# A nanobody against a bacterial cytotoxin

Our target is a bacterial cytotoxin: MHPLIKQKVRSGLESLARNPHAGKALRGELEGLRSLRVGGVRIVYRLSASRVVDIVTLGPRKAIYEETLRLLRKERKPRR

Our starting nanobody, numbered sequentially along its chain: QVQLQESGGGLVQAGGSLRLSCAVSGSISYIIIMDWYRQAPGKQRELVASLYSSGSTNYADSVKGRFTITRDNAKNTVYLQMNSLKPEDTAVYYCHAAALTSPGSIRLESYWGQGTQVTVSS

Every structure here is computed, and the effect of each substitution is inferred from those predictions rather than measured.

## The target's helix and strand

We begin with four substitutions in the nanobody, Y52R and S54A in CDR2 with R107E and E109Y in CDR3, and they come out far behind in the prediction. In the parent sequence, our best design so far, Tyr52 lies against the target's Glu14 and hydrogen-bonds to its Arg18, while Arg107 forms a salt bridge with target Asp54. The variant cannot be placed reliably. Both pairings would become like charges, a plausible cause, though we cannot separate the four changes.

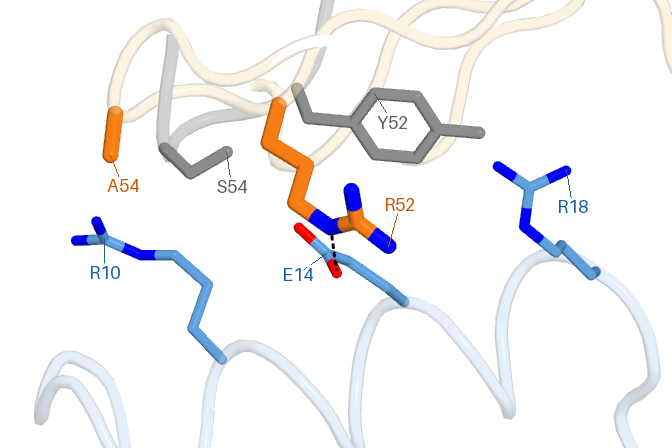
Y52R and S54A near target Arg10, Glu14 and Arg18, with old side chains in gray, new ones in orange and target residues in blue. These views use one predicted model apiece and draw its polar contacts as dashes; only those that persist from model to model count as bonds in the text.

Back on the starting sequence, we combine S54D in CDR2 with A98S, I106S and R107K in CDR3, a set strongly disfavored by the calculation. Our Ile106 normally meets target Ile55 through both a backbone hydrogen bond and side-chain packing. Serine would give up much of that packing, and lysine may suit target Asp54 less well, but there is no trustworthy pose to check.

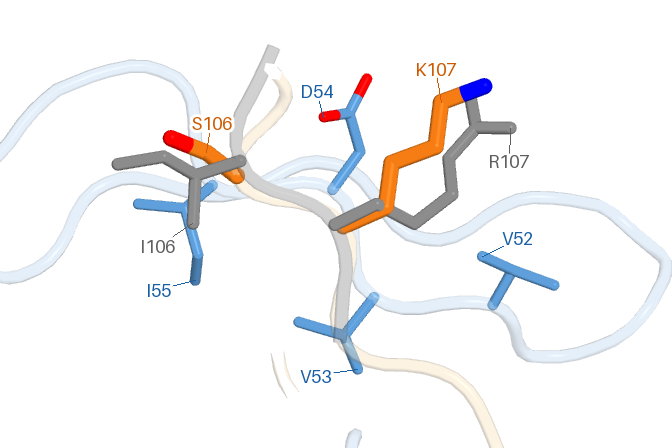
I106S and R107K beside target Val52, Val53, Asp54 and Ile55.

The next round pairs I32L in CDR1 with S53R in CDR2, and the prediction puts it far behind. In the parent sequence, Ile32 rests on the target's helix at Leu13 and Glu14, while Ser53 grazes its Arg10 and Glu14. No convincing complex emerges. Leucine's different branching or the bulk of arginine could be responsible.

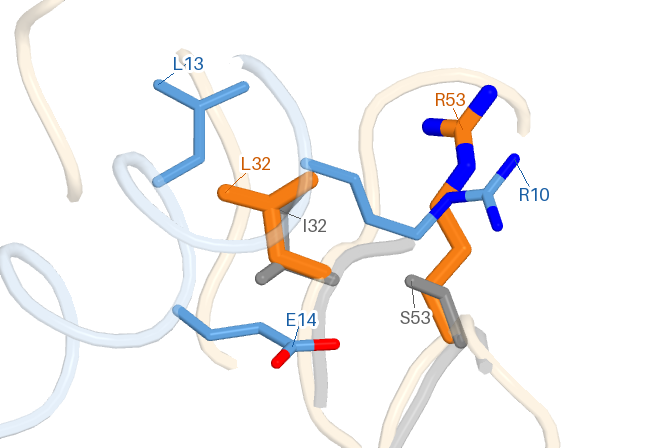
S53R and I32L laid onto the parent's pose, near target Arg10, Leu13 and Glu14.

Now take E109R alone, in CDR3. It comes out behind in the prediction. Both the old glutamate and the new arginine lie against target Val52, so the contacts do not explain the loss.

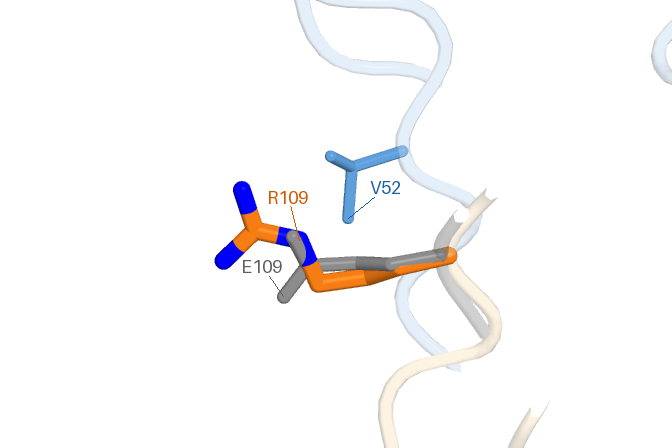
E109R next to target Val52.

We then change all three loops with I33K, S50P, I106R and R107F, and the calculation strongly disfavors the result. The nanobody shifts. Lys33 meets target Ala17, where isoleucine covered Glu14 and Arg18, and target Arg18 loses its bonds to our Ser50 and Asp35. Along the target's strand, our Arg106 keeps the backbone bond to Ile55 but loses the packing, and our Phe107 touches Arg51 and Asp54 without a salt bridge. A few new contacts elsewhere apparently cannot compensate.

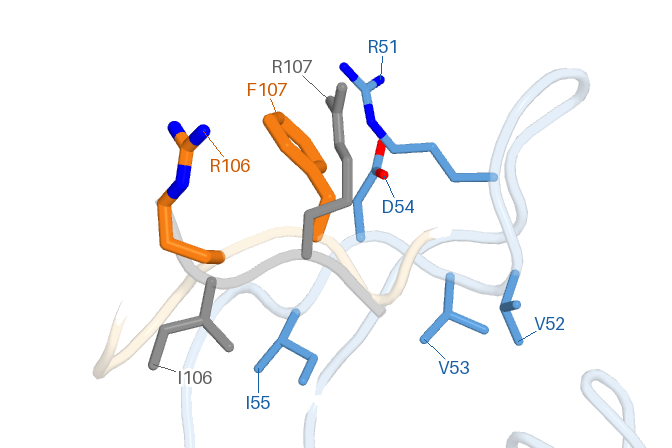
I106R and R107F along the target's strand from Arg51 to Ile55.

## Hydrophobic side chains in CDR1 and CDR3

What about I32V with I33W, both in CDR1? The pair falls far behind in the prediction. Our two isoleucines cover target Leu13, Glu14 and Arg18, and without them the nanobody finds no dependable position. Shrinking one while greatly enlarging the other probably spoils the fit to the helix.

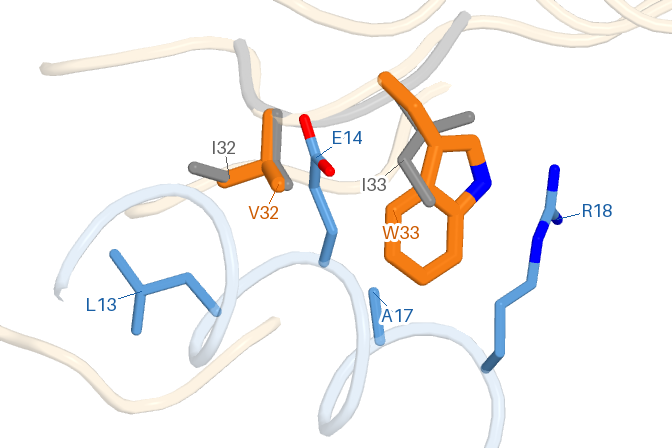
I33W and I32V laid onto the parent's pose, with target Leu13, Glu14, Ala17 and Arg18.

A single CDR3 substitution, L108V, is heavily disfavored by the calculation. Look at what our Leu108 does: it contacts Leu16 and Ala17 on the target's helix and Val53 on its strand, and it shares a backbone hydrogen bond with that valine. The variant has no reliable pose. Valine is still hydrophobic, but it is shorter and branches closer to the backbone, so it probably cannot span both surfaces.

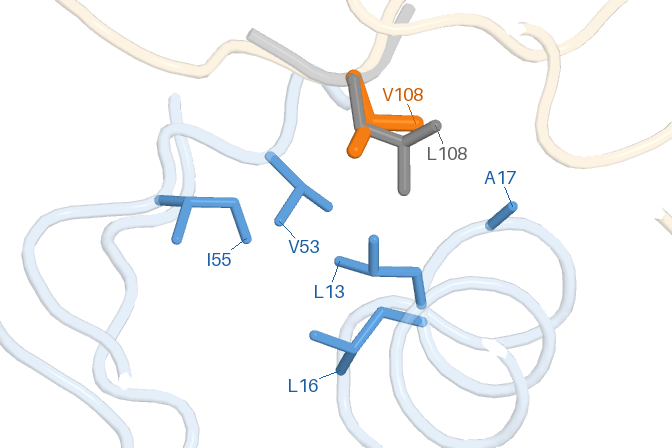
L108V among target Leu13, Leu16, Ala17, Val53 and Ile55.

Next come I33L, D35N, S53R and L108R, spread over the three loops, and they land far behind in the prediction. The placement is again uncertain, so we reason from the parent sequence. Arg108 would bring a charge into a hydrophobic patch, and Asn35 would remove the negative partner of target Arg18. Either could hurt, as could the other two changes.

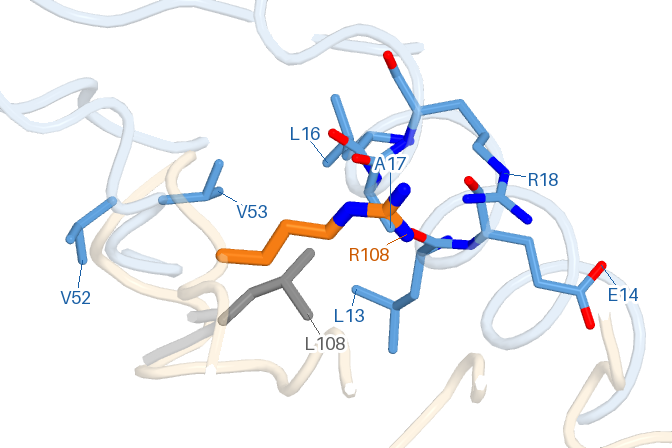
L108R laid onto the parent's pose, with target residues including Leu16, Ala17 and Val53.

## The rim of the interface

Still working from the starting sequence, we try S110Q in CDR3, which comes out ahead in the prediction. Serine has no lasting contact, whereas the longer glutamine just reaches target Ala17 and Arg51. That extra reach may explain the gain, and Gln110 joins the parent sequence.

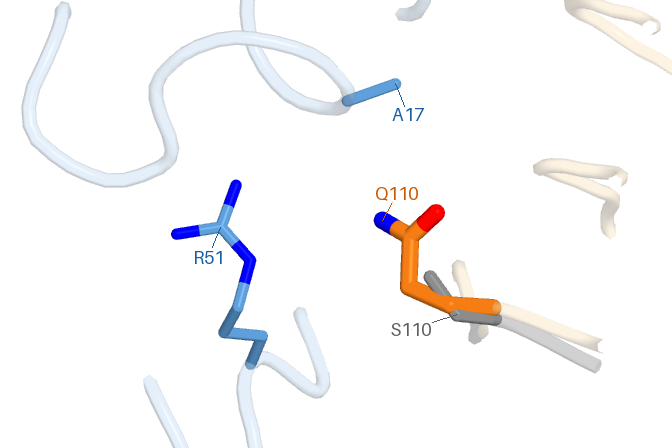
S110Q near target Ala17 and Arg51.

Also in CDR3, L100Y with S102H is strongly disfavored by the calculation. Leu100 sits against target His2, Ile5 and Leu13. Tyrosine instead contacts Leu13 and Ile55 and hydrogen-bonds to the Leu13 backbone, while our His102 loses serine's faint touch on target His2. Meanwhile, our Leu108 loses target Leu16, and our Glu109 loses target Val52. The large ring may be making its contacts at its neighbors' expense.

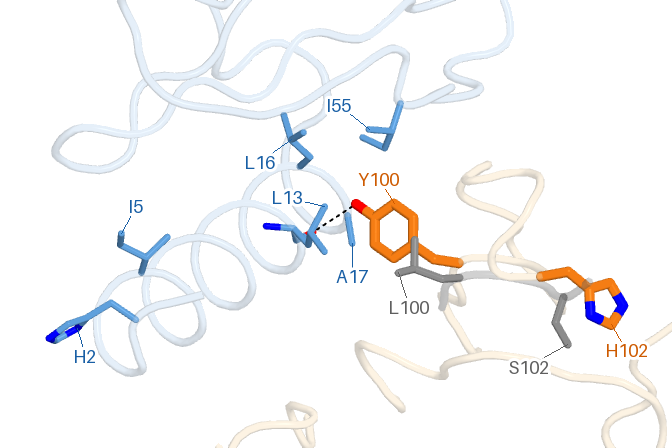
L100Y and S102H with target residues including His2, Ile5, Leu13 and Ile55.

Y30A in CDR1 and T57I in CDR2 go in together, and the calculation favors them. Our Tyr30, which hydrogen-bonds to target Arg10 in the starting model, by now rests on target Ile5. Alanine makes no steady contact, and neither does either residue at 57. Elsewhere, our Ile33 gains target Ala17, and our Ser54 gains a backbone hydrogen bond to target Glu14. The benefit may therefore be indirect, with the loops settling against the helix. We keep both.

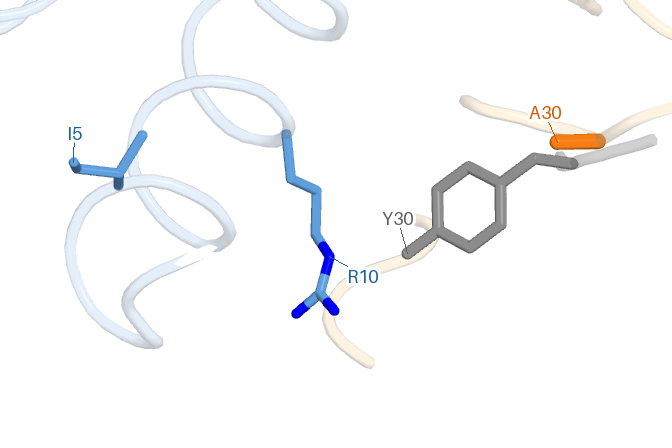
Y30A near target Ile5 and Arg10.

The following round combines S56R in CDR2 with P103D, I106L and E109R in CDR3, and it comes out ahead in the prediction. Arg56 now brushes target Glu14, a suitable charge pairing, while position 103 stays out of contact. Leu106 and Arg109 preserve the contacts with target Ile55 and Val52, and our Arg107 adds packing against target Asp54. Remember that E109R alone is disfavored on the starting sequence. It may behave differently here, or its companions may outweigh it. All four carry forward.

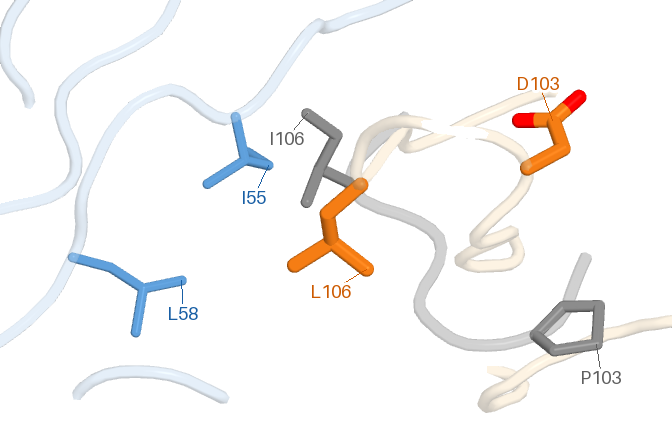
I106L and P103D with target Ile55 and Leu58.

Reversing one of them, with L106I, leaves the prediction about level. Both isomers lie against target Ile55 and keep the backbone bond, so I106L is unlikely to account for the previous gain. The parent sequence retains leucine.

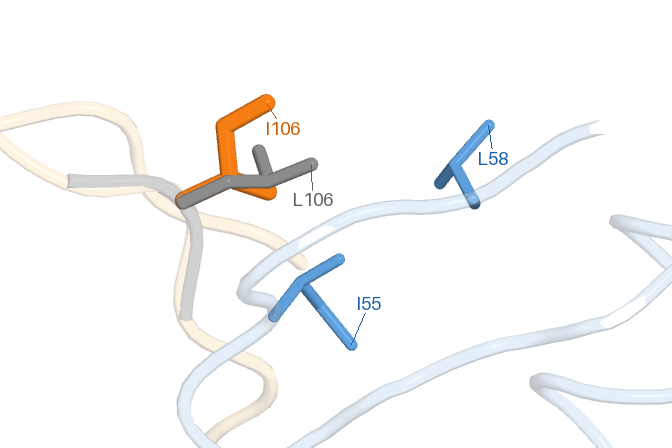
L106I beside target Ile55 and Leu58.

## Around the target's Glu14 and Arg18

Now we pair D35Q in CDR1 with S54K in CDR2, and the design drops far behind in the prediction. It has no credible pose. Neutral glutamine cannot replace the salt bridge to target Arg18, and lysine would put a positive charge where serine skims target Arg10 and Glu14. This round alone cannot divide the blame.

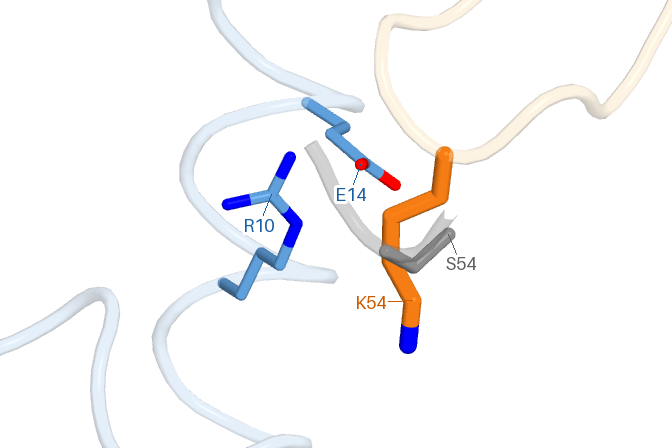
S54K near target Arg10 and Glu14.

D35G with Y52R, in the same two loops, is disfavored by the calculation. Target Arg18 loses its salt bridge to our Asp35 and its hydrogen bonds to our Tyr52 and Ser50. The new Arg52 lies against target Glu14 and Arg18, bringing two positive charges close together. Our Ser53 and Ser54 gain hydrogen bonds to Glu14, but these seem too little to make up the difference.

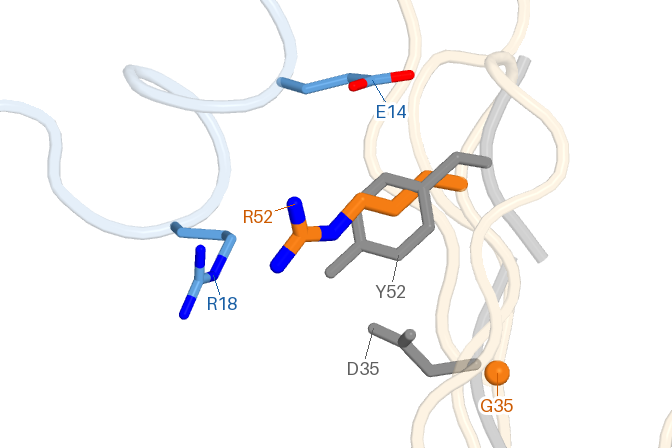
Y52R and D35G with target Glu14 and Arg18.

With Y52F alone, the calculation shows no real preference. Removing the hydroxyl costs the hydrogen bond to target Arg18, but the ring stays on target Glu14, which gains a bond from our Ser53 backbone. The hydroxyl therefore looks dispensable, although the parent sequence keeps tyrosine.

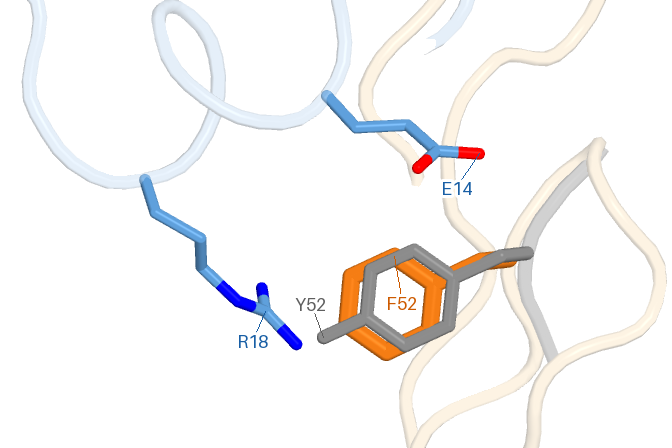
Y52F beside target Glu14 and Arg18.

S54R, in CDR2, comes out roughly even in the prediction. Where serine hardly reaches the target, arginine lies along its Arg10, Ser11 and Glu14, with a backbone hydrogen bond to Glu14. Our neighboring Ser53 gains a backbone bond to that glutamate but loses its packing on target Arg10. The changes may offset each other, and we stay with serine.

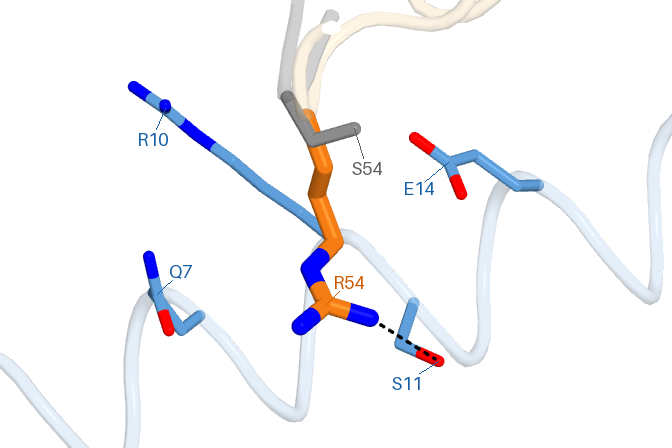
S54R with target Gln7, Arg10, Ser11 and Glu14.

S54Q in CDR2 with L100I in CDR3 is neither favored nor disfavored by the calculation. Glutamine rests on target Arg10 and hydrogen-bonds to target Ser11, while our Ser53 again loses its packing on Arg10. Ile100 meets target Leu13 just as leucine does. This looks like another even trade, and neither substitution is kept.

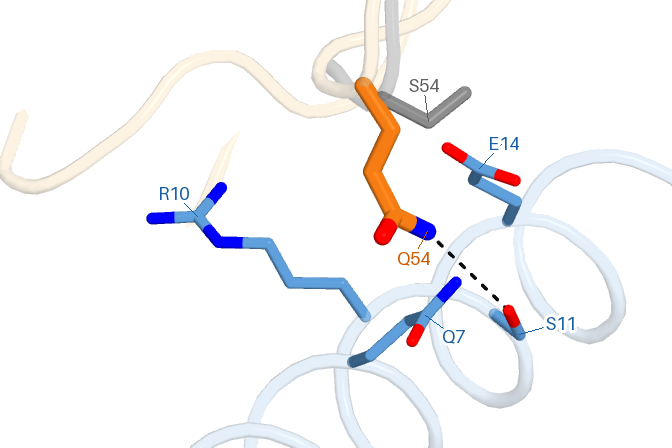
S54Q with target Gln7, Arg10, Ser11 and Glu14.

## The whole interface

Our best design carries Y30A, S56R, T57I, P103D, I106L, E109R and S110Q. It comes out far ahead of the start in the prediction, with a confidently modelled interface.

Here is its sequence: QVQLQESGGGLVQAGGSLRLSCAVSGSISAIIIMDWYRQAPGKQRELVASLYSSGRINYADSVKGRFTITRDNAKNTVYLQMNSLKPEDTAVYYCHAAALTSDGSLRLRQYWGQGTQVTVSS

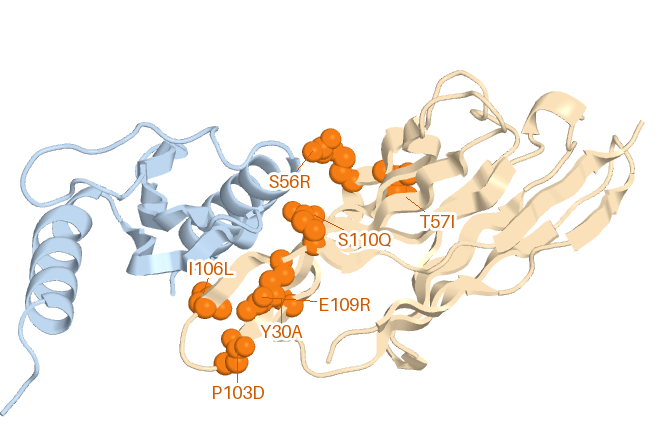
The final complex, with the target in pale blue, the nanobody in pale orange and side chains that differ from the start as orange spheres.

So what does this target want? Along its strand, the predictions favor a CDR3 that pairs backbone to backbone with target Val53 and Ile55. That loop offers leucine or isoleucine at 106, an arginine at 107 facing target Asp54, and a leucine at 108 bridging strand and helix. Glutamine is favored over serine at 110, and in the final model it hydrogen-bonds to the backbone of target Ala17.

On the helix, the favored designs cover target Leu13, Glu14 and Ala17 with aliphatic side chains at binder positions 32, 33 and 100. They meet target Arg18 with Asp35 and Ser50, and lay an aromatic ring from position 52 on target Glu14. Much of that evidence comes from combined substitutions, so the individual roles are less certain. Binder position 54 accepts serine, arginine or glutamine, with no predicted reward for the added contacts.

The predictions argue against shortening or charging the binder's Leu108, and against combinations that remove Asp35, put a positive charge beside target Arg18, or bring large aromatic rings to binder positions 33 or 100.